Biochemist: The target is an mRNA interferase from Bacillota.

Its sequence is: MARRFYQGDLIKMDFNPTRGHEQRGFRPALVVSNDDFNELCGGLIKVVAITSEIKEFPLNMKLPDGLPVHGQVLLSQERTIDSSSVAREYSKVGSVPKAFLEEALEKIALTYK

The starting minibinder is: DAEFIRERDRLQAEIQRLMRLILRYMRELAKYKDAGDRKRFDAWQSDLRKIVYEDQAVIQALRQLIRDHWAYVNQ

Predicted starting complex, target first:
């Protein structure tokens, strides 16, 4: 059964699965690609990074309290990752509220105008 | 800075073109999935993955251009 990701999922994933390196890390991210993309694009998903460092920048959005991940979503750091790779471990830890997701998607769309 | 604006606009147009192409390919894939045409599905999906990676590269170039410009104007 193929691994399923949904828009709005909060995940932790090894974004740099390199052998023998200390820079490996399970890093939090928000899935921003829609459900059709996640189903049809051969395991590819689009995510934005989450960091605990608070910096003022128009494309940084603070996560609401009460979520299993804390910090800021870095909307300027959208990445395409291959979620079907057997070398890539992940865990789904929750999802963001719909209102937060809608705001994030609007800001991402503005970066292309 | 006219050069920044010109390059920003060029990269944005390329992203929009690639995103429209991705949407077109997704519609074709849904069609082949519904028809059970696994051979065409696999071939088009392989091509779509390449297009998605191309789109990512252009997005990263735009993000770098914006970061470099912001750093330049704020030094």
């Amino acid at each position: 059964m193929a691994r399923r990701f949904y828009q709005g999922d909060l995940i932790k994933m090894d974004f740099n699965p390199t052998r023998g390196h200390e820079q490996r890390g399970f890093r939090p991210a928000l899935v921003v690609s829609n459900d059709d993309f996640n189903e049809l694009c051969g395991g590819l998903i689009k995510v934005v990074a989450i960091t605990s460092e608070i910096k003022e920048f128009p494309l940084n959005m603070k996560l609401p309290d009460g979520l299993p991940v804390h910090g800021q979503v870095l909307l300027s750091q959208e990445r395409t990752i291959d979620s079907s790779s057997v070398a890539r471990e992940y865990s789904k830890v929750g999802s963001v509220p719909k209102a937060f997701l809608e705001e994030a998607l609007e800001k991402i769309a503005l970066t292309y105008k | 800075d006219a050069e920044f604006i010109r390059e920003r606009d060029r990269l944005q147009a390329e992203i929009q073109r690639l995103m429209r192409l991705i949407l077109r390919y997704m519609r074709e894939l849904a069609k082949y999935k519904d028809a059970g045409d696994r051979k065409r599905f696999d071939a088009w999906q392989s091509d779509l993955r390449k297009i998605v990676y191309e789109d990512q590269a252009v997005i990263q170039a735009l993000r770098q251009l914006i970061r470099d410009h912001w750093a330049y104007v704020n030094q």

Structural biologist: The structures and binding changes are all computational predictions, not measurements.

Biochemist: Is A30E/R49Y in the binder harmful or helpful?

Structural biologist: Harmful, by the prediction. In helix 1, A30 grazes the target's L40, while E30 finds no lasting partner. In helix 2, Y49 hydrogen-bonds to the target's D82, but gives up arginine's salt bridge there and its bond to the G42 backbone. Either mutation could be responsible.

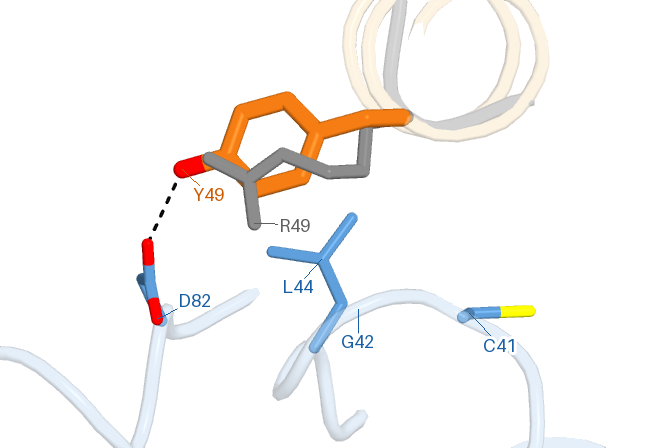
R49Y beside target residues G42, L44 and D82, with the old side chain gray, the new one orange and the target's residues blue. In every panel, a dashed line is a polar contact in that particular model; a bond that most other predictions lack is treated as absent in the text.

Biochemist: If V52Y is made instead, does binding suffer?

Structural biologist: Yes, predicted binding suffers. V52, in helix 2, rests against the target's F37 and L44. Tyrosine leaves L44 for K46 and T80, and the binder's D55 loses its salt bridge to K46, which suggests crowding.

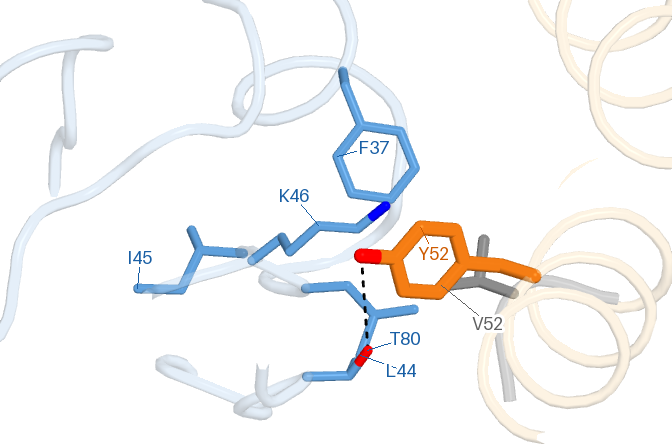
V52Y with target residues F37, L44, K46 and T80.

Biochemist: Is the L48F variant a stronger binder than the starting design?

Structural biologist: No, it is modelled as weaker. L48, in helix 2, touches the target's C41. Phenylalanine reaches F37 too, but the binder's M26 loses contact with C41, so the ring may disturb neighboring packing.

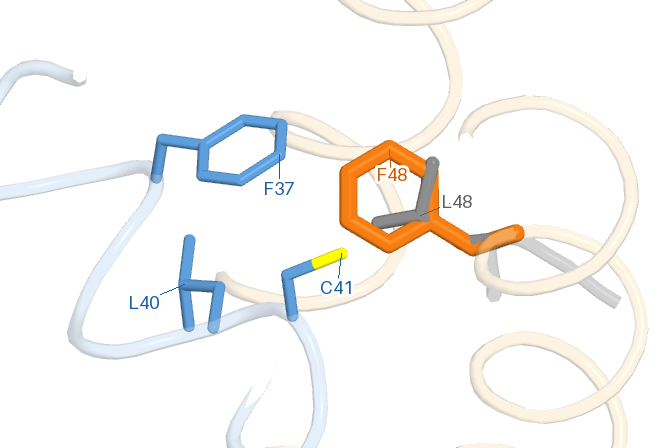
L48F near target residues F37, L40 and C41.

Biochemist: With R49Y/V52S, is binding tightened or loosened?

Structural biologist: Greatly loosened in the prediction, with no reliable placement of the binder. Removing both the salt bridge to the target's D82 and valine's nonpolar contact with F37 and L44 is a plausible cause.

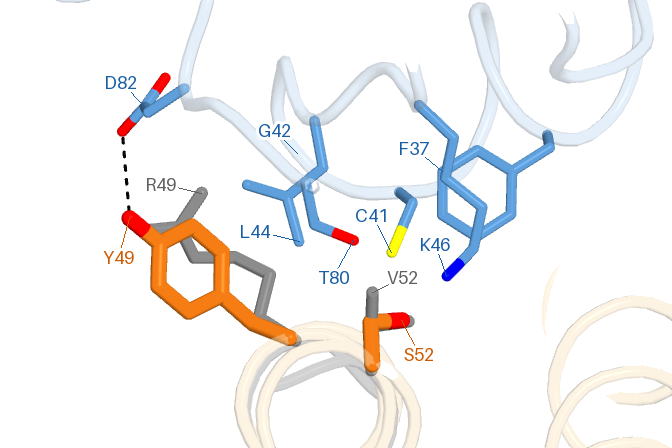
R49Y/V52S with target residues F37, G42, L44 and D82.

Biochemist: Could Q45M give the binder a tighter hold?

Structural biologist: No, a far looser hold is expected, and the bound arrangement is uncertain. Q45, in helix 2, lies against the target's G42 and hydrogen-bonds to the L40 backbone. Methionine's side chain cannot donate that bond, which may explain the loss.

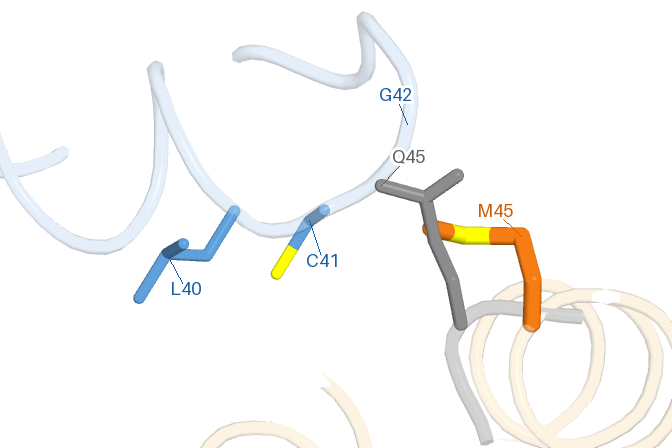
Q45M beside target residues L40, C41 and G42.

Biochemist: Does Y53L help or harm?

Structural biologist: Neither, according to the prediction, so it is not kept. Both side chains reach the target's L44 from helix 2, which may be enough. Some helix 1 contacts with the target's Y112 disappear without evident cost.

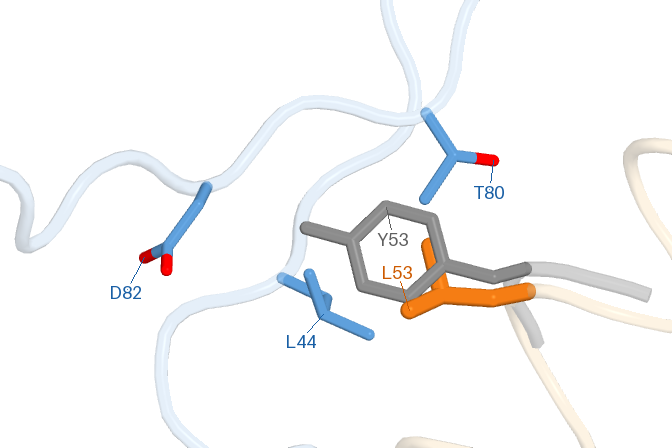
Y53L with target residues L44, T80 and D82.

Biochemist: Would binding suffer with I22T/Q56L?

Structural biologist: Yes, it is predicted to. T22, in helix 1, still meets the target's F37, and L56, in helix 2, keeps the target's T80 and adds R79. The contacts don't explain the decline.

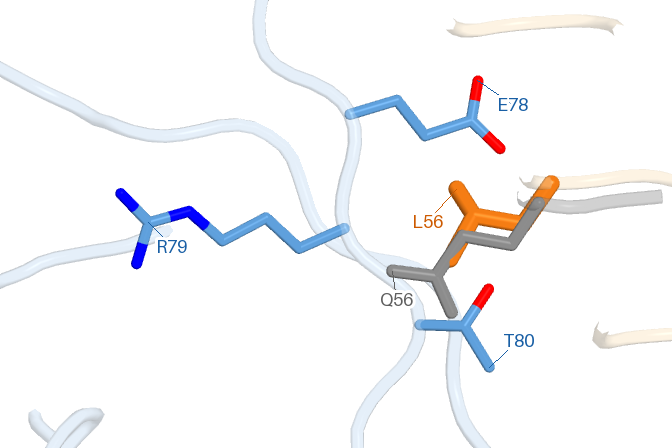
Q56L near target residues E78, R79 and T80.

Biochemist: Is Q45S/Q56N stronger than the best design so far?

Structural biologist: No, its computed binding is weaker. N56 gains hydrogen bonds to the target's T80, but S45 only skims L40 and G42, losing glutamine's backbone bond. Serine may be too short, though the mutations' effects can't be separated.

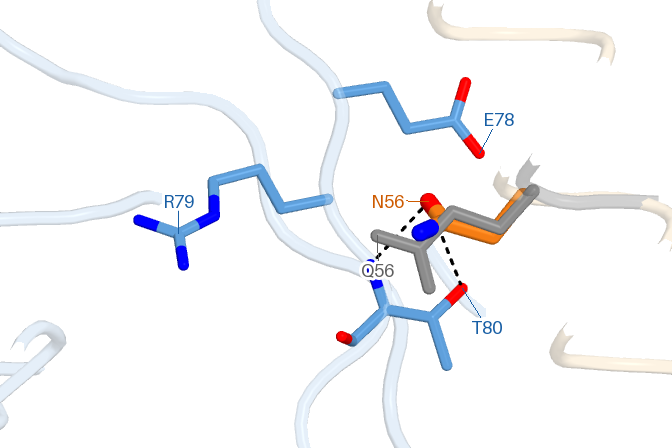
Q56N beside target residues E78, R79 and T80.

Biochemist: Does A30R tighten or loosen binding?

Structural biologist: It tightens it, by the look of the model. Where alanine hardly reaches the target's L40, arginine lies against it and forms salt bridges with D36 and E39. A positive charge seems to suit this acidic target helix. A30R is carried forward.

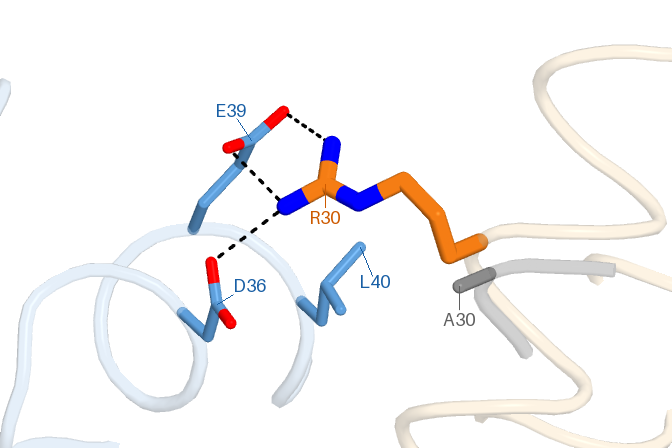
A30R with target residues D36, E39 and L40.

Biochemist: Could R30Y give that design a tighter hold?

Structural biologist: No, the predicted hold is looser. Tyrosine keeps contact with the target's L40 and hydrogen-bonds to D36, but the salt bridges are gone. That points to the value of the charge, and R30 stays.

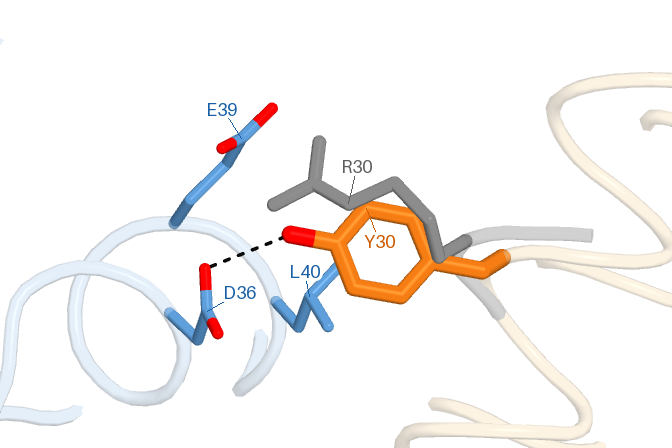
R30Y near target residues D36, E39 and L40.

Biochemist: Is L29V/Y53W harmful or helpful?

Structural biologist: Helpful, the prediction says. V29, in helix 1, retains leucine's contact with the target's L40, which the binder's M26 now touches too. W53 spreads beyond the target's L44 to T80 and I81. The broader ring may contribute, but neither mutation is tested alone. Both are kept alongside R30.

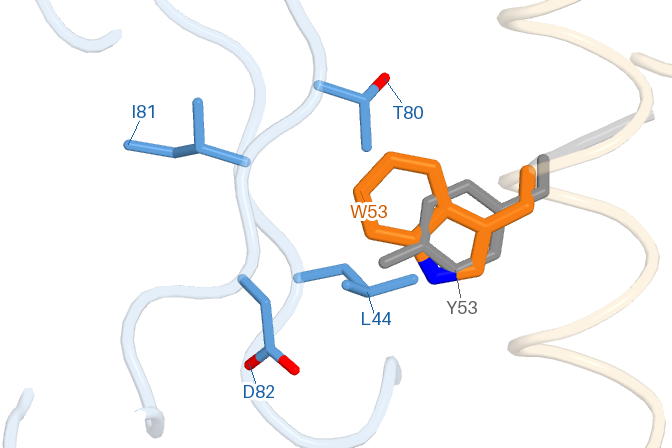
Y53W with target residues L44, T80 and I81.

Biochemist: If Q56G is added, does binding suffer?

Structural biologist: No, modelled binding holds steady. In the best design so far, Q56 touches the target's R79 and hydrogen-bonds to T80, whereas glycine scarcely meets T80. Those contacts may add little, or new ones from the binder's Q12 and V52 may compensate. Q56 stays.

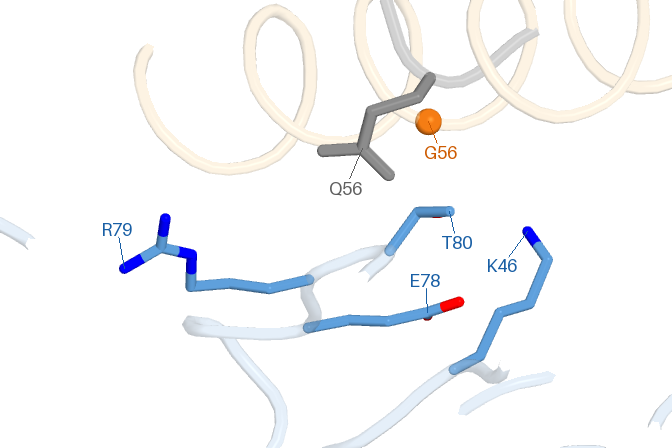
Q56G beside target residues E78, R79 and T80.

Biochemist: Is the L48P variant stronger than the best design so far?

Structural biologist: No, it is predicted to be far weaker, with no dependable bound structure. Proline removes the leucine that meets the target's C41 and, lacking a backbone amide hydrogen, probably disrupts helix 2.

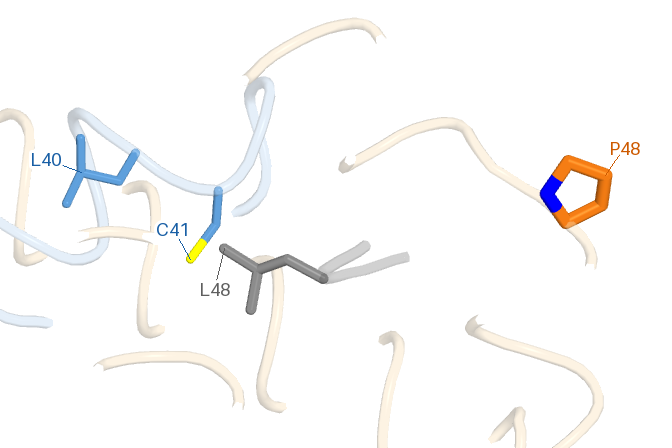
L48P laid onto the earlier design's pose, near target residues L40 and C41.

Biochemist: With M26W, is binding tightened or loosened?

Structural biologist: Sharply loosened, as modelled. M26, in helix 1, nestles among the target's D36, F37, L40 and C41. A rigid indole may not fit where flexible methionine does, though the new complex is too uncertain to show this.

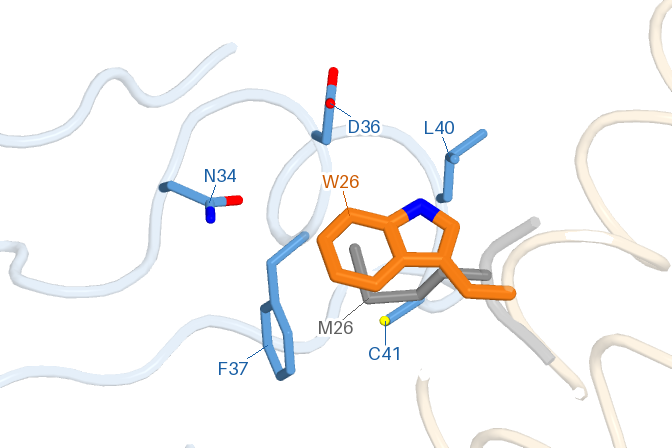
M26W with target residues D36, F37, L40 and C41.

Biochemist: Could V52W strengthen the hold?

Structural biologist: No, a looser hold is expected. Tryptophan keeps valine's contacts with the target's F37 and L44, reaches K46 and hydrogen-bonds to T80. But the binder's I22, M26 and Q45 lose their packing against the target's F37, C41 and G42, respectively. As with tyrosine, bulk seems to come at the neighbors' expense.

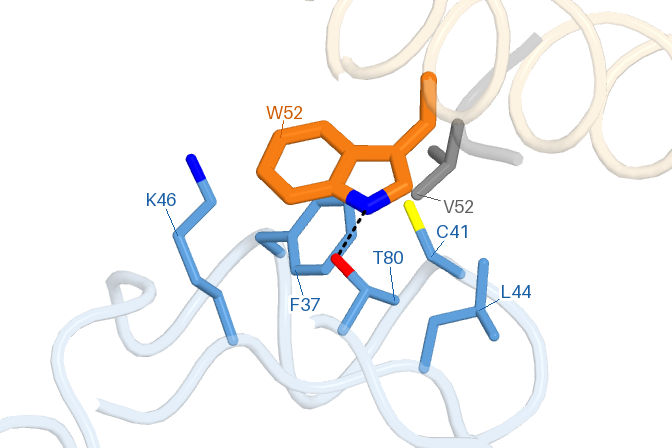
V52W among target residues F37, L44, K46 and T80.

Biochemist: Does M26R/W53R help or harm?

Structural biologist: It does great harm to predicted binding, and the binder cannot be placed with confidence. Charges replace the side chains covering the target's F37, L40 and L44. Burying charge on such nonpolar surfaces is probably costly, but either mutation could dominate.

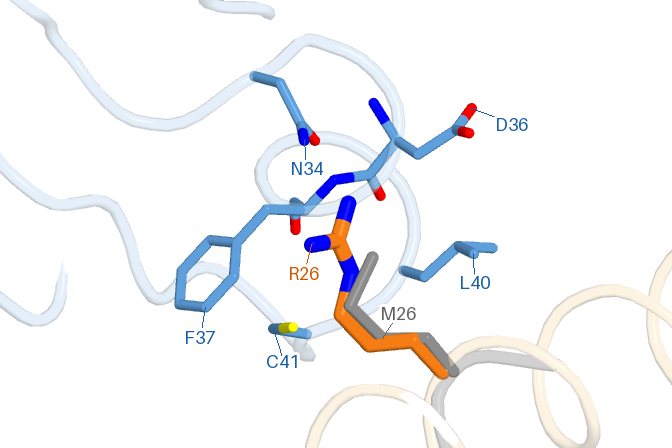
M26R laid onto the earlier design's pose, with target residues D36, F37, L40 and C41.

Biochemist: Would binding suffer with Q45A/L48E?

Structural biologist: Yes, severely, in a prediction that yields no trustworthy structure. Alanine cannot make glutamine's bond to the target's L40 backbone, and glutamate puts a charge where leucine meets C41. Either or both may matter.

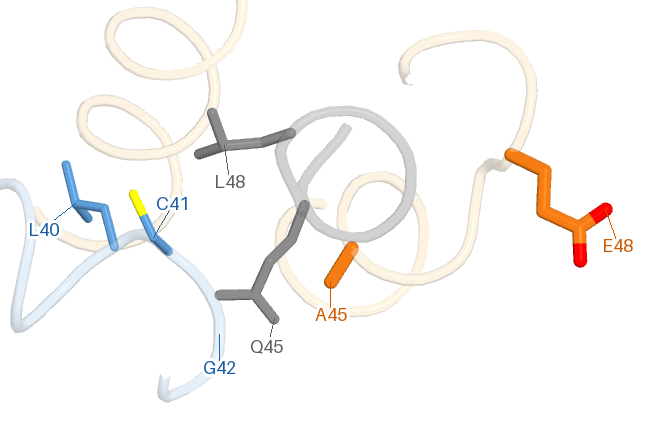
Q45A/L48E laid onto the earlier design's pose, beside target residues L40, C41 and G42.

Biochemist: Is the R63H variant a stronger binder than the best design so far?

Structural biologist: Yes, it is computed to be stronger. R63, in helix 2, hydrogen-bonds to the target's backbone at S76 and E78. Histidine keeps the S76 bond, trades the other for one to T111, and sits against both S76 and T111. The binder's Q12 also gains contacts with the target's T111, Y112 and K113. The compact ring may let this end seat more closely, and H63 is kept.

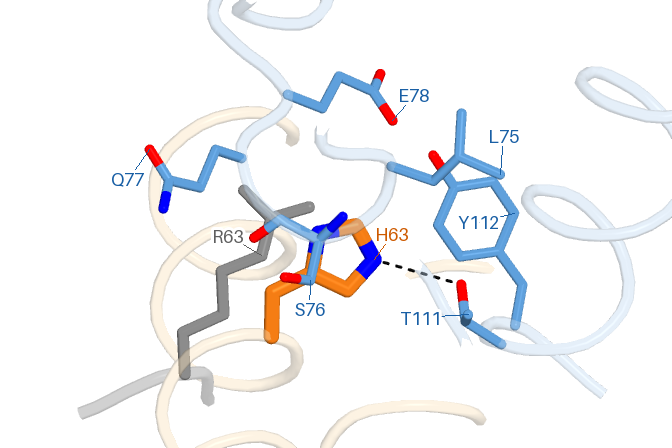
R63H with target residues S76, E78 and T111.

Biochemist: Does V52N tighten or loosen binding?

Structural biologist: It loosens predicted binding greatly, leaving the binder's position unresolved. A polar amide probably makes a poor substitute for valine against the target's F37 and L44.

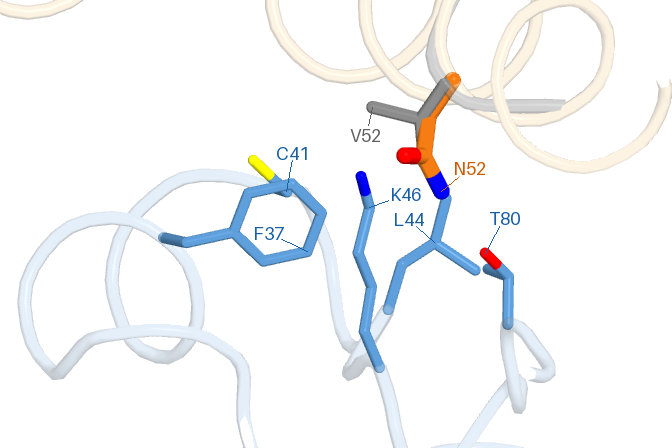
V52N laid onto the earlier design's pose, near target residues F37, L44 and K46.

Biochemist: Which design is best overall?

Structural biologist: The one carrying L29V/A30R/Y53W/R63H. It is predicted to bind far better than the start, and its interface is modelled with confidence.

Its sequence is: DAEFIRERDRLQAEIQRLMRLILRYMREVRKYKDAGDRKRFDAWQSDLRKIVWEDQAVIQALHQLIRDHWAYVNQ

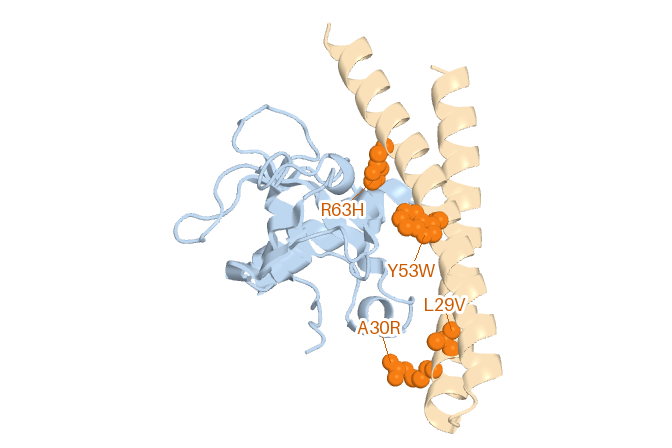
The whole final complex, with the target pale blue, the binder pale orange and the side chains of L29V/A30R/Y53W/R63H as orange spheres.

Biochemist: What does this target want from a binder?

Structural biologist: The predictions favor a nonpolar center of modest side chains, with the binder's M26, L48 and V52 covering the target's F37, L40, C41 and L44. A large ring is accommodated at binder position 53, where tryptophan is favored together with V29.

Around that center, they favor matched polar groups: arginine at binder position 30 for the target's D36 and E39, glutamine at 45 for the L40 backbone, and histidine at 63 for S76 and T111. The binder's R49, paired with the target's D82, looks worth keeping, though it is only changed alongside other mutations. Binder position 56 tolerates losing its side chain.

They disfavor aromatic bulk at binder positions 26, 48 and 52, polar or charged replacements in that center, proline at 48, and giving up either the amide at 45 or the positive charge at 30.